Tuning a minibinder against a phage tail protein

The target is a phage tail protein from Streptomycetaceae, possibly a single domain of it: MSGTDDYGQGITVAALTDAPNAETLAKNIANGIAQRSVMRFASASARSAALTGATAPVEGMVSWLQDVNGLYFYDGSAWQLMNIVETMAWTNLSSIGSYAGGFSASTPAPRMRKLSMLGTEVWEYEGAIAISSLPAATTTTAFTFNSGYRPASGRGFATYNSSHYATRVTVGTNGVLAFSVPTEAGSGVSKVWLDEMRITNPAD

The starting binder has 71 residues: SFDFDSLSQEELQQLKELLARFIYVLKTGDIEAIRMLIEELQEEKDGSKNPAMKEILQEMIQVLEEMEKKQ

A model of the two together, with the target as the first chain:
Amino acid sequence: MSGTDDYGQGITVAALTDAPNAETLAKNIANGIAQRSVMRFASASARSAALTGATAPVEGMVSWLQDVNGLYFYDGSAWQLMNIVETMAWTNLSSIGSYAGGFSASTPAPRMRKLSMLGTEVWEYEGAIAISSLPAATTTTAFTFNSGYRPASGRGFATYNSSHYATRVTVGTNGVLAFSVPTEAGSGVSKVWLDEMRITNPAD
Amino acid sequence: SFDFDSLSQEELQQLKELLARFIYVLKTGDIEAIRMLIEELQEEKDGSKNPAMKEILQEMIQVLEEMEKKQ
């Protein structure tokens, strides 16, 4: 029955029908090695199917999931992600929302990606928004994100602008990306960068 | 059974390589390959300072010697 180890790692044992004590020895060795390796599985479902009952995971086991390119360790109760996984590639804002009047993509065009960083969901942004007119000391809508790209609670940031003042940037639960600049910036701000904006745990 | 937790990662990798050869010679029944592997396992056993590694290698040797006698 055994061509490989019981942990799904492909360590060859082979059927040795005319030497059953050899087959048993080879299986014991293969299983000893497999559970002390970085185990590879196609998916979380495949991992769960292989690591159950007599082969249940034990604390300190390590696995790689091929479908999500994730490295995990077993902490004694659950598999914990150990690496950074890009769950949505860099995507131009124009594909995931709409600009308010007077606002448009600048150079470089603004974009967003989603990551899982050690099990923490993170949204990152970069690029810039071009502005025809931005009143100082007032909060102005620049862009509205579609559903699926909105945090569960409002978030705030400080970014640079073309007048070299701080821009208060907010992203609301309704998806509104809004800018405010201080009175000293006047009305001449024509570009706001989104670089290094980051939302952690957007579902919080 | 064997105390695999006492083996280093280097020892586990070495054992994996030896296991592949162990399976191969048992499947083919090549008596000269069996004899050569016995000799190599004895050298590795004698050179190891880890009692668990020695125990595993000795069990592999005994299986190969039994197979050799069947020829």

The site is a largely hydrophobic helical surface running from target N21 to R36, with L25, I29 and I33 along its middle, plus a neighbouring loop from target I11 to A19. The binder covers it with helices 1 and 3 and its N-terminal loop. The structures and binding effects described here, however plausible, are computed rather than measured. Each variant mutates the incumbent, the best binder so far.

Q: Relative to the starting binder, is the F4K+E59N variant a tighter or a looser binder?

A: Far looser, by prediction. Binder F4, in the loop, lay against target N28, I29, G32 and R36, and binder E59, in helix 3, against target L25. The variant cannot be placed reliably. Trading an aromatic ring for a charge on this greasy surface is a likely cause, though the mutations are not separated.

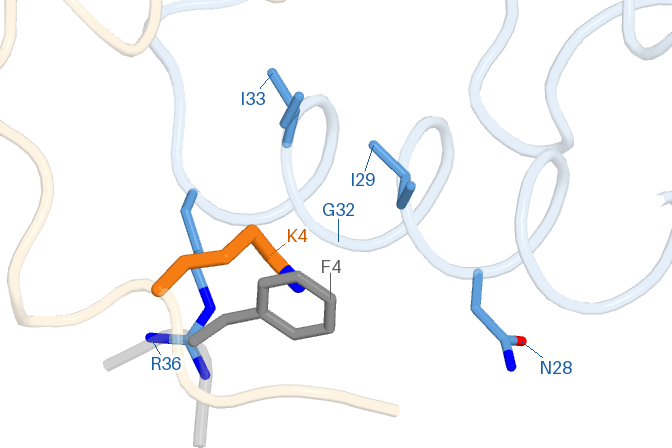
F4K beside target I29, G32 and R36, with the old side chain gray, the new one orange and target residues blue. Dashes in these pictures mark polar contacts in a single prediction; only those that persist from model to model count as bonds in the text.

Q: What does K16R+E65K do to affinity?

A: Nothing meaningful; predicted affinity holds steady, and the incumbent stays. In helix 1, binder R16 keeps the lysine's contact with target I33 and also reaches target I11, to no evident profit. Binder position 65 has no lasting contact either way.

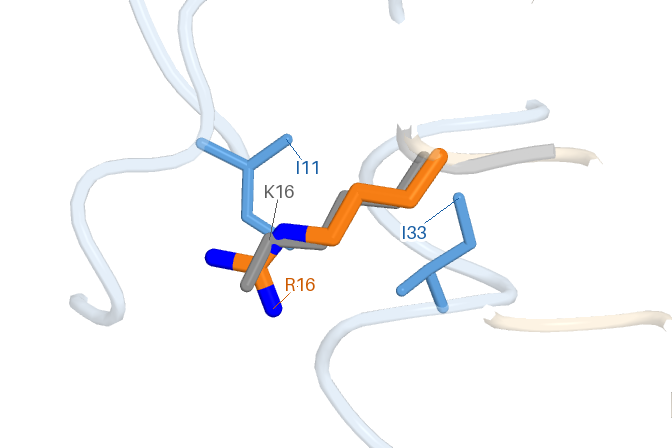
K16R beside target I11 and I33.

Q: Any binding penalty from F2M+Q9R?

A: None is predicted, and no bonus either, so neither is kept. Binder M2 touches target L25, as the phenylalanine did, and adds target N28 and I29. In helix 1, binder R9 loses the glutamine's hydrogen bond to the backbone of target R36. The effects may cancel, or both may be small.

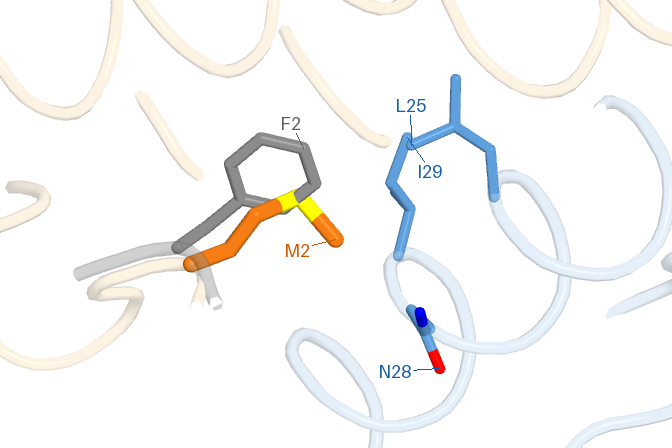
F2M beside target L25, N28 and I29.

Q: With K27R+E39R, is binding tightened or loosened?

A: Seemingly neither, as modelled, and the incumbent stands. Binder position 27, in helix 1, stays positive and shifts from target L16 to A14, while binder F4 slips off target N28. Binder position 39, in helix 2, engages the target neither before nor after.

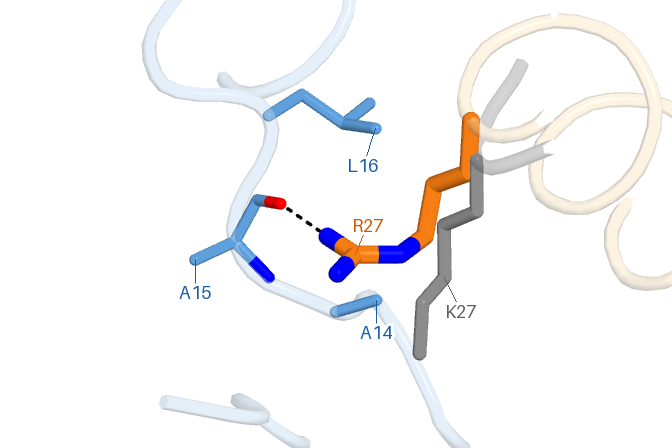
K27R beside target A14, A15 and L16.

Q: Is L37A+V63E a tighter or a looser binder than the incumbent?

A: Tighter, by prediction, and both mutations are carried forward. In helix 3, binder V63 simply rested on target A22. The glutamate lies against target N21 and A22 and hydrogen-bonds to the latter's backbone, although binder F4 loses target N28. Carboxylates suit the exposed backbone NH groups at the start of a helix, which may explain the gain. Binder position 37, in helix 2, makes no stable contact, but an indirect contribution remains possible.

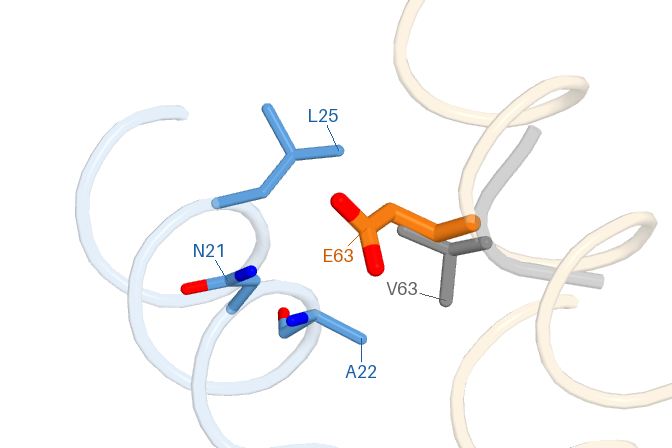
V63E beside target N21, A22 and L25.

Q: What does D5T+I23R do to affinity?

A: It lowers predicted affinity sharply. Binder D5, in the loop, formed a salt bridge with target R36, and binder I23, in helix 1, touched target A26 in the incumbent. No dependable binding arrangement emerges. Threonine cannot keep the salt bridge, and arginine may be too long for its space; either could be responsible.

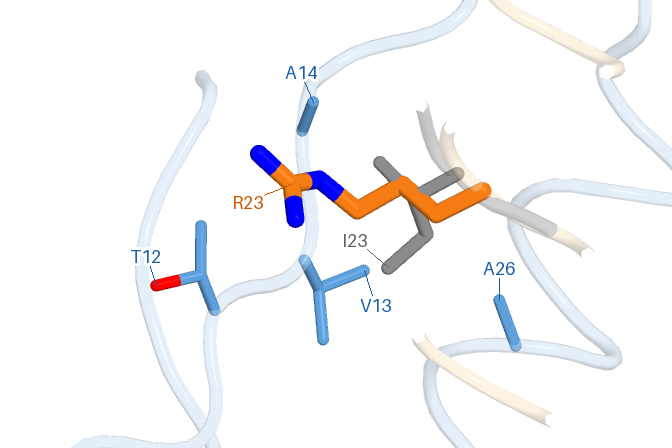
I23R beside target T12, V13, A14 and A26.

Q: Any binding penalty from F4D+E63F?

A: Yes, a large predicted one. Binder F4 covered target I29, G32 and R36, while binder E63 bonded to the backbone of target A22. The new contacts are uncertain, but the variant puts a charge where a ring fitted and a ring where a hydrogen bond formed, plausibly harming both ends of the interface.

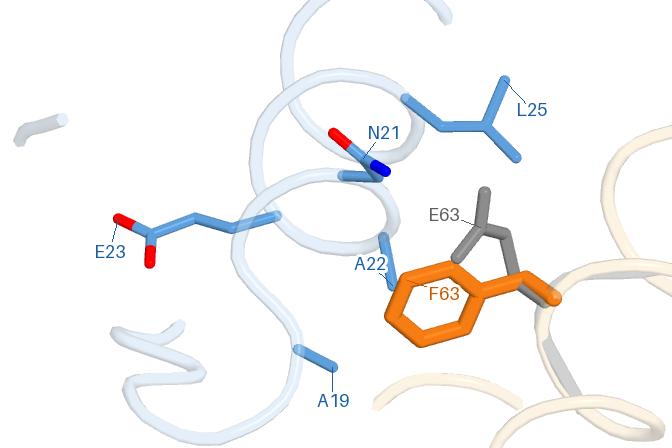
E63F near target N21, A22 and L25, with the variant laid onto the incumbent's pose.

Q: With L12F+E59F, is binding tightened or loosened?

A: Loosened, by the look of the prediction. In helix 1, binder F12 keeps target I33 and adds target R36, and binder F59 stays on target L25. However, binder Q9 loses its hydrogen bond to target R36. That loss was tolerated earlier, so the contacts leave the result partly unexplained; the bulky rings may disturb the fit.

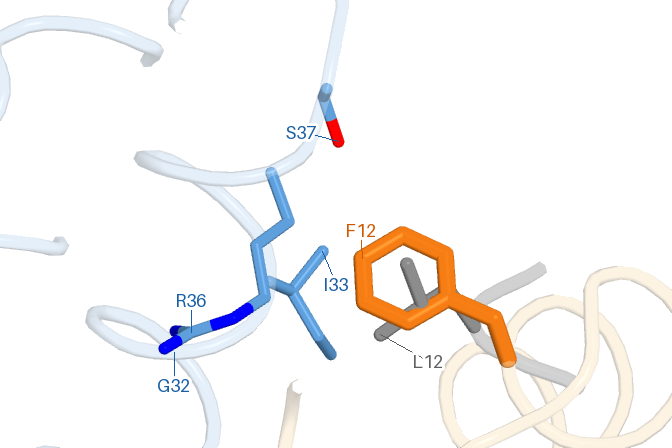
L12F beside target G32, I33 and R36.

Q: Does L26M+E59Q make a tighter or a looser binder?

A: Neither; computed affinity about matches the incumbent, which stays. Binder position 26, in helix 1, still meets target L16, and binder position 59 still meets target L25. Both swaps roughly preserve size, and the charge at 59 appears dispensable.

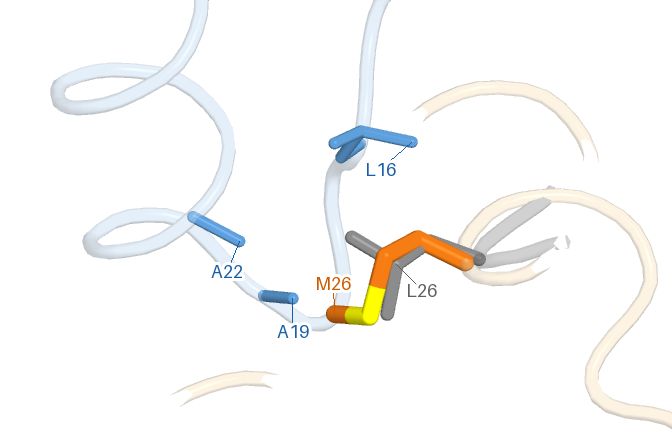
L26M beside target L16, A19 and A22.

Q: What does M60Y+E63L do to affinity?

A: Predicted affinity falls steeply. Binder M60, in helix 3, sat on target I29 at the heart of the site, and the variant finds no convincing placement. Tyrosine may be too bulky there, while leucine cannot reproduce the hydrogen bond from binder E63 to target A22.

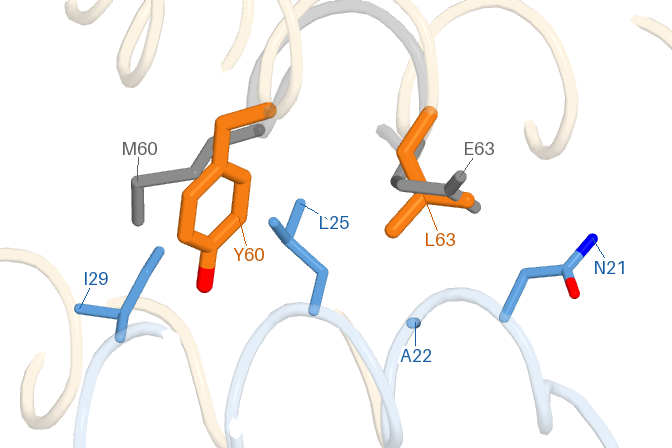
M60Y+E63L beside target N21, A22, L25 and I29.

Q: Any binding penalty from F4N+E63Q?

A: Yes, a heavy one is predicted. The complex is too uncertain to read new contacts from. Glutamine could still hydrogen-bond to target A22, though without the charge, whereas asparagine offers little to cover target I29 and G32. Every variant replacing binder F4 has fared very badly, which points to the ring, although it never changes alone.

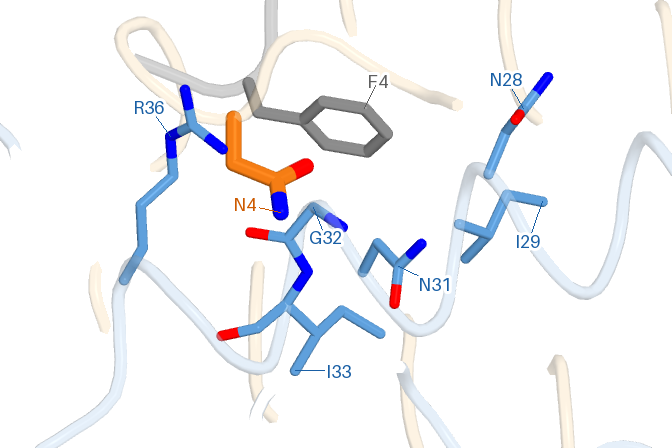
F4N near target I29, G32 and R36, with the variant laid onto the incumbent's pose.

Q: With L26Y+E63L, is binding tightened or loosened?

A: Loosened, as modelled. Binder Y26 extends from target L16 to A19 and A22, and binder L63 adds target L25. Yet the backbone hydrogen bond to target A22 goes, as does one from binder K70 to target D18. Extra packing apparently fails to replace these polar links. The milder loss than with M60Y+E63L hints that M60Y did harm of its own.

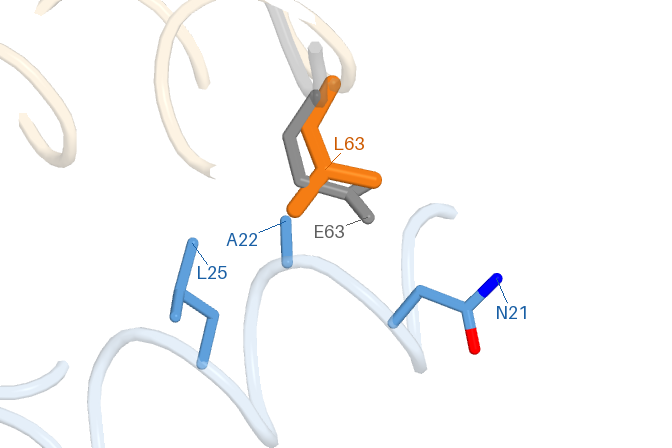
E63L beside target N21, A22 and L25.

Q: Is L26D+E63V a tighter or a looser binder than the incumbent?

A: Much looser, by prediction. Binder V63 retains target A22 but loses the hydrogen bond and target N21. Other contacts rearrange: binder E66 bonds to target N21, binder M60 and M67 reach target L25 and A19 respectively, and binder I23 leaves target A26. Binder D26 still touches target L16. Since valine merely restores the starting residue, pressing a carboxylate against leucine probably accounts for much of the damage.

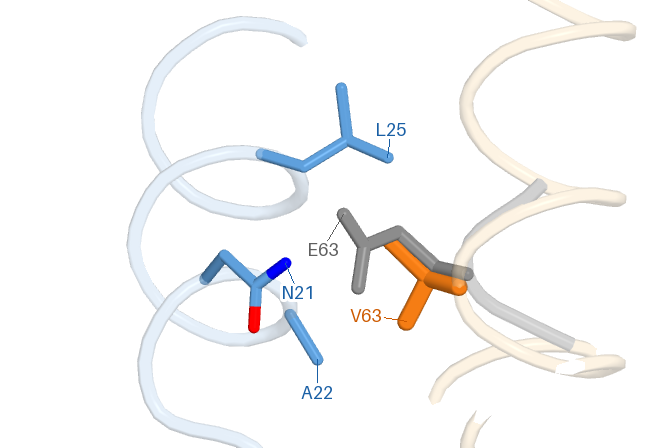
E63V beside target N21, A22 and L25.

Q: What does L15I+M60A do to affinity?

A: It lowers the computed affinity. Binder I15, in helix 1, keeps target I33 but lets go of I29. Binder A60 also loses target I29 and only grazes L25. Binder F22 gains target L25 and A26, but binder Q9, L12 and I23 shed contacts. Uncovering target I29 from both helices is the likely cost.

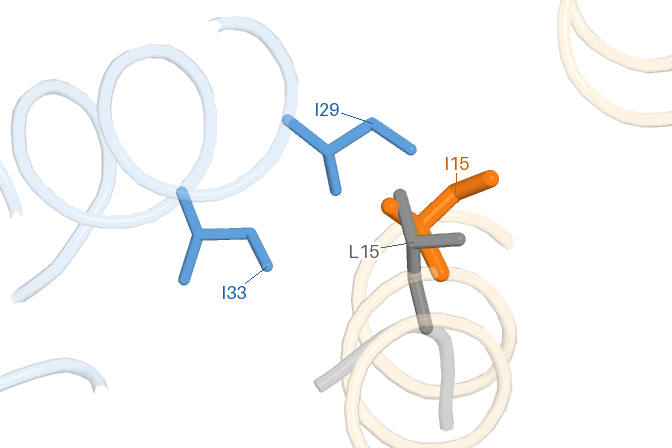
L15I beside target I29 and I33.

Q: Any binding penalty from I23Q+V25A?

A: None; the prediction is a bonus, and both mutations are kept. Binder Q23 still touches target A26, and now lies against target A14 and hydrogen-bonds to the backbone of target T12 and A14. An amide can both donate and accept hydrogen bonds, which probably suits this loop. Binder M67 gains target D18, while binder K27 leaves target A14. Binder position 25, also in helix 1, has no persistent contact, and its share is unknown.

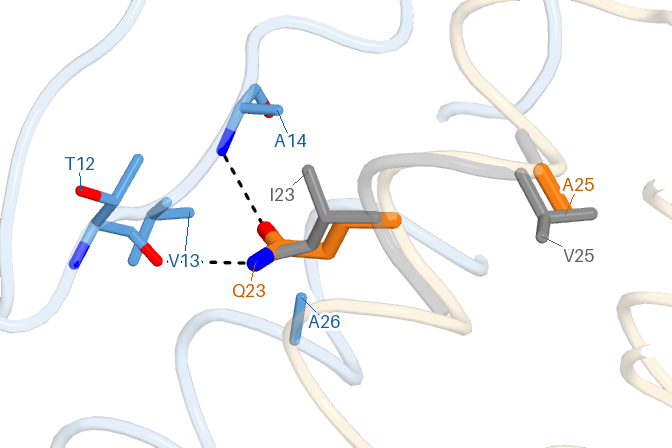
I23Q+V25A with target T12, V13, A14 and A26.

The best design carries I23Q+V25A+L37A+V63E and is predicted to bind far better than the start: SFDFDSLSQEELQQLKELLARFQYALKTGDIEAIRMAIEELQEEKDGSKNPAMKEILQEMIQELEEMEKKQ

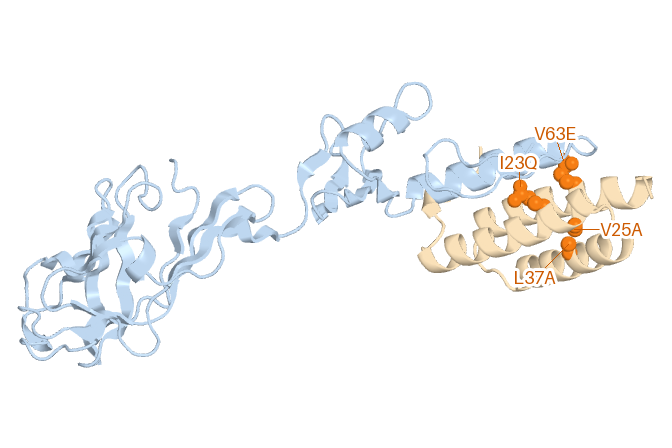
The final complex, with the target pale blue, the binder pale orange and side chains that differ from the start as orange spheres.

The predictions favor a hydrophobic centre with polar edges. In the centre, binder L12, L15, L19, I56 and M60 cover the stripe around target I29 and I33, joined by an aromatic ring at binder position 4. Leucine or methionine at binder position 26 suits target L16.

At the edges, they favor side chains able to bond to the target's backbone: glutamine at binder position 23 and glutamate at 63. The latter's hydrogen bond is absent from the final model, though its packing remains, so that explanation is tentative. Binder D5 pairs with target R36, and binder K70 bonds to target D18.

The predictions disfavor variants with polar residues at binder position 4, aspartate at 26, hydrophobic residues at 63, or much larger or smaller side chains in the centre, as well as D5T+I23R. Because mutations come in pairs, each single-position preference is an inference.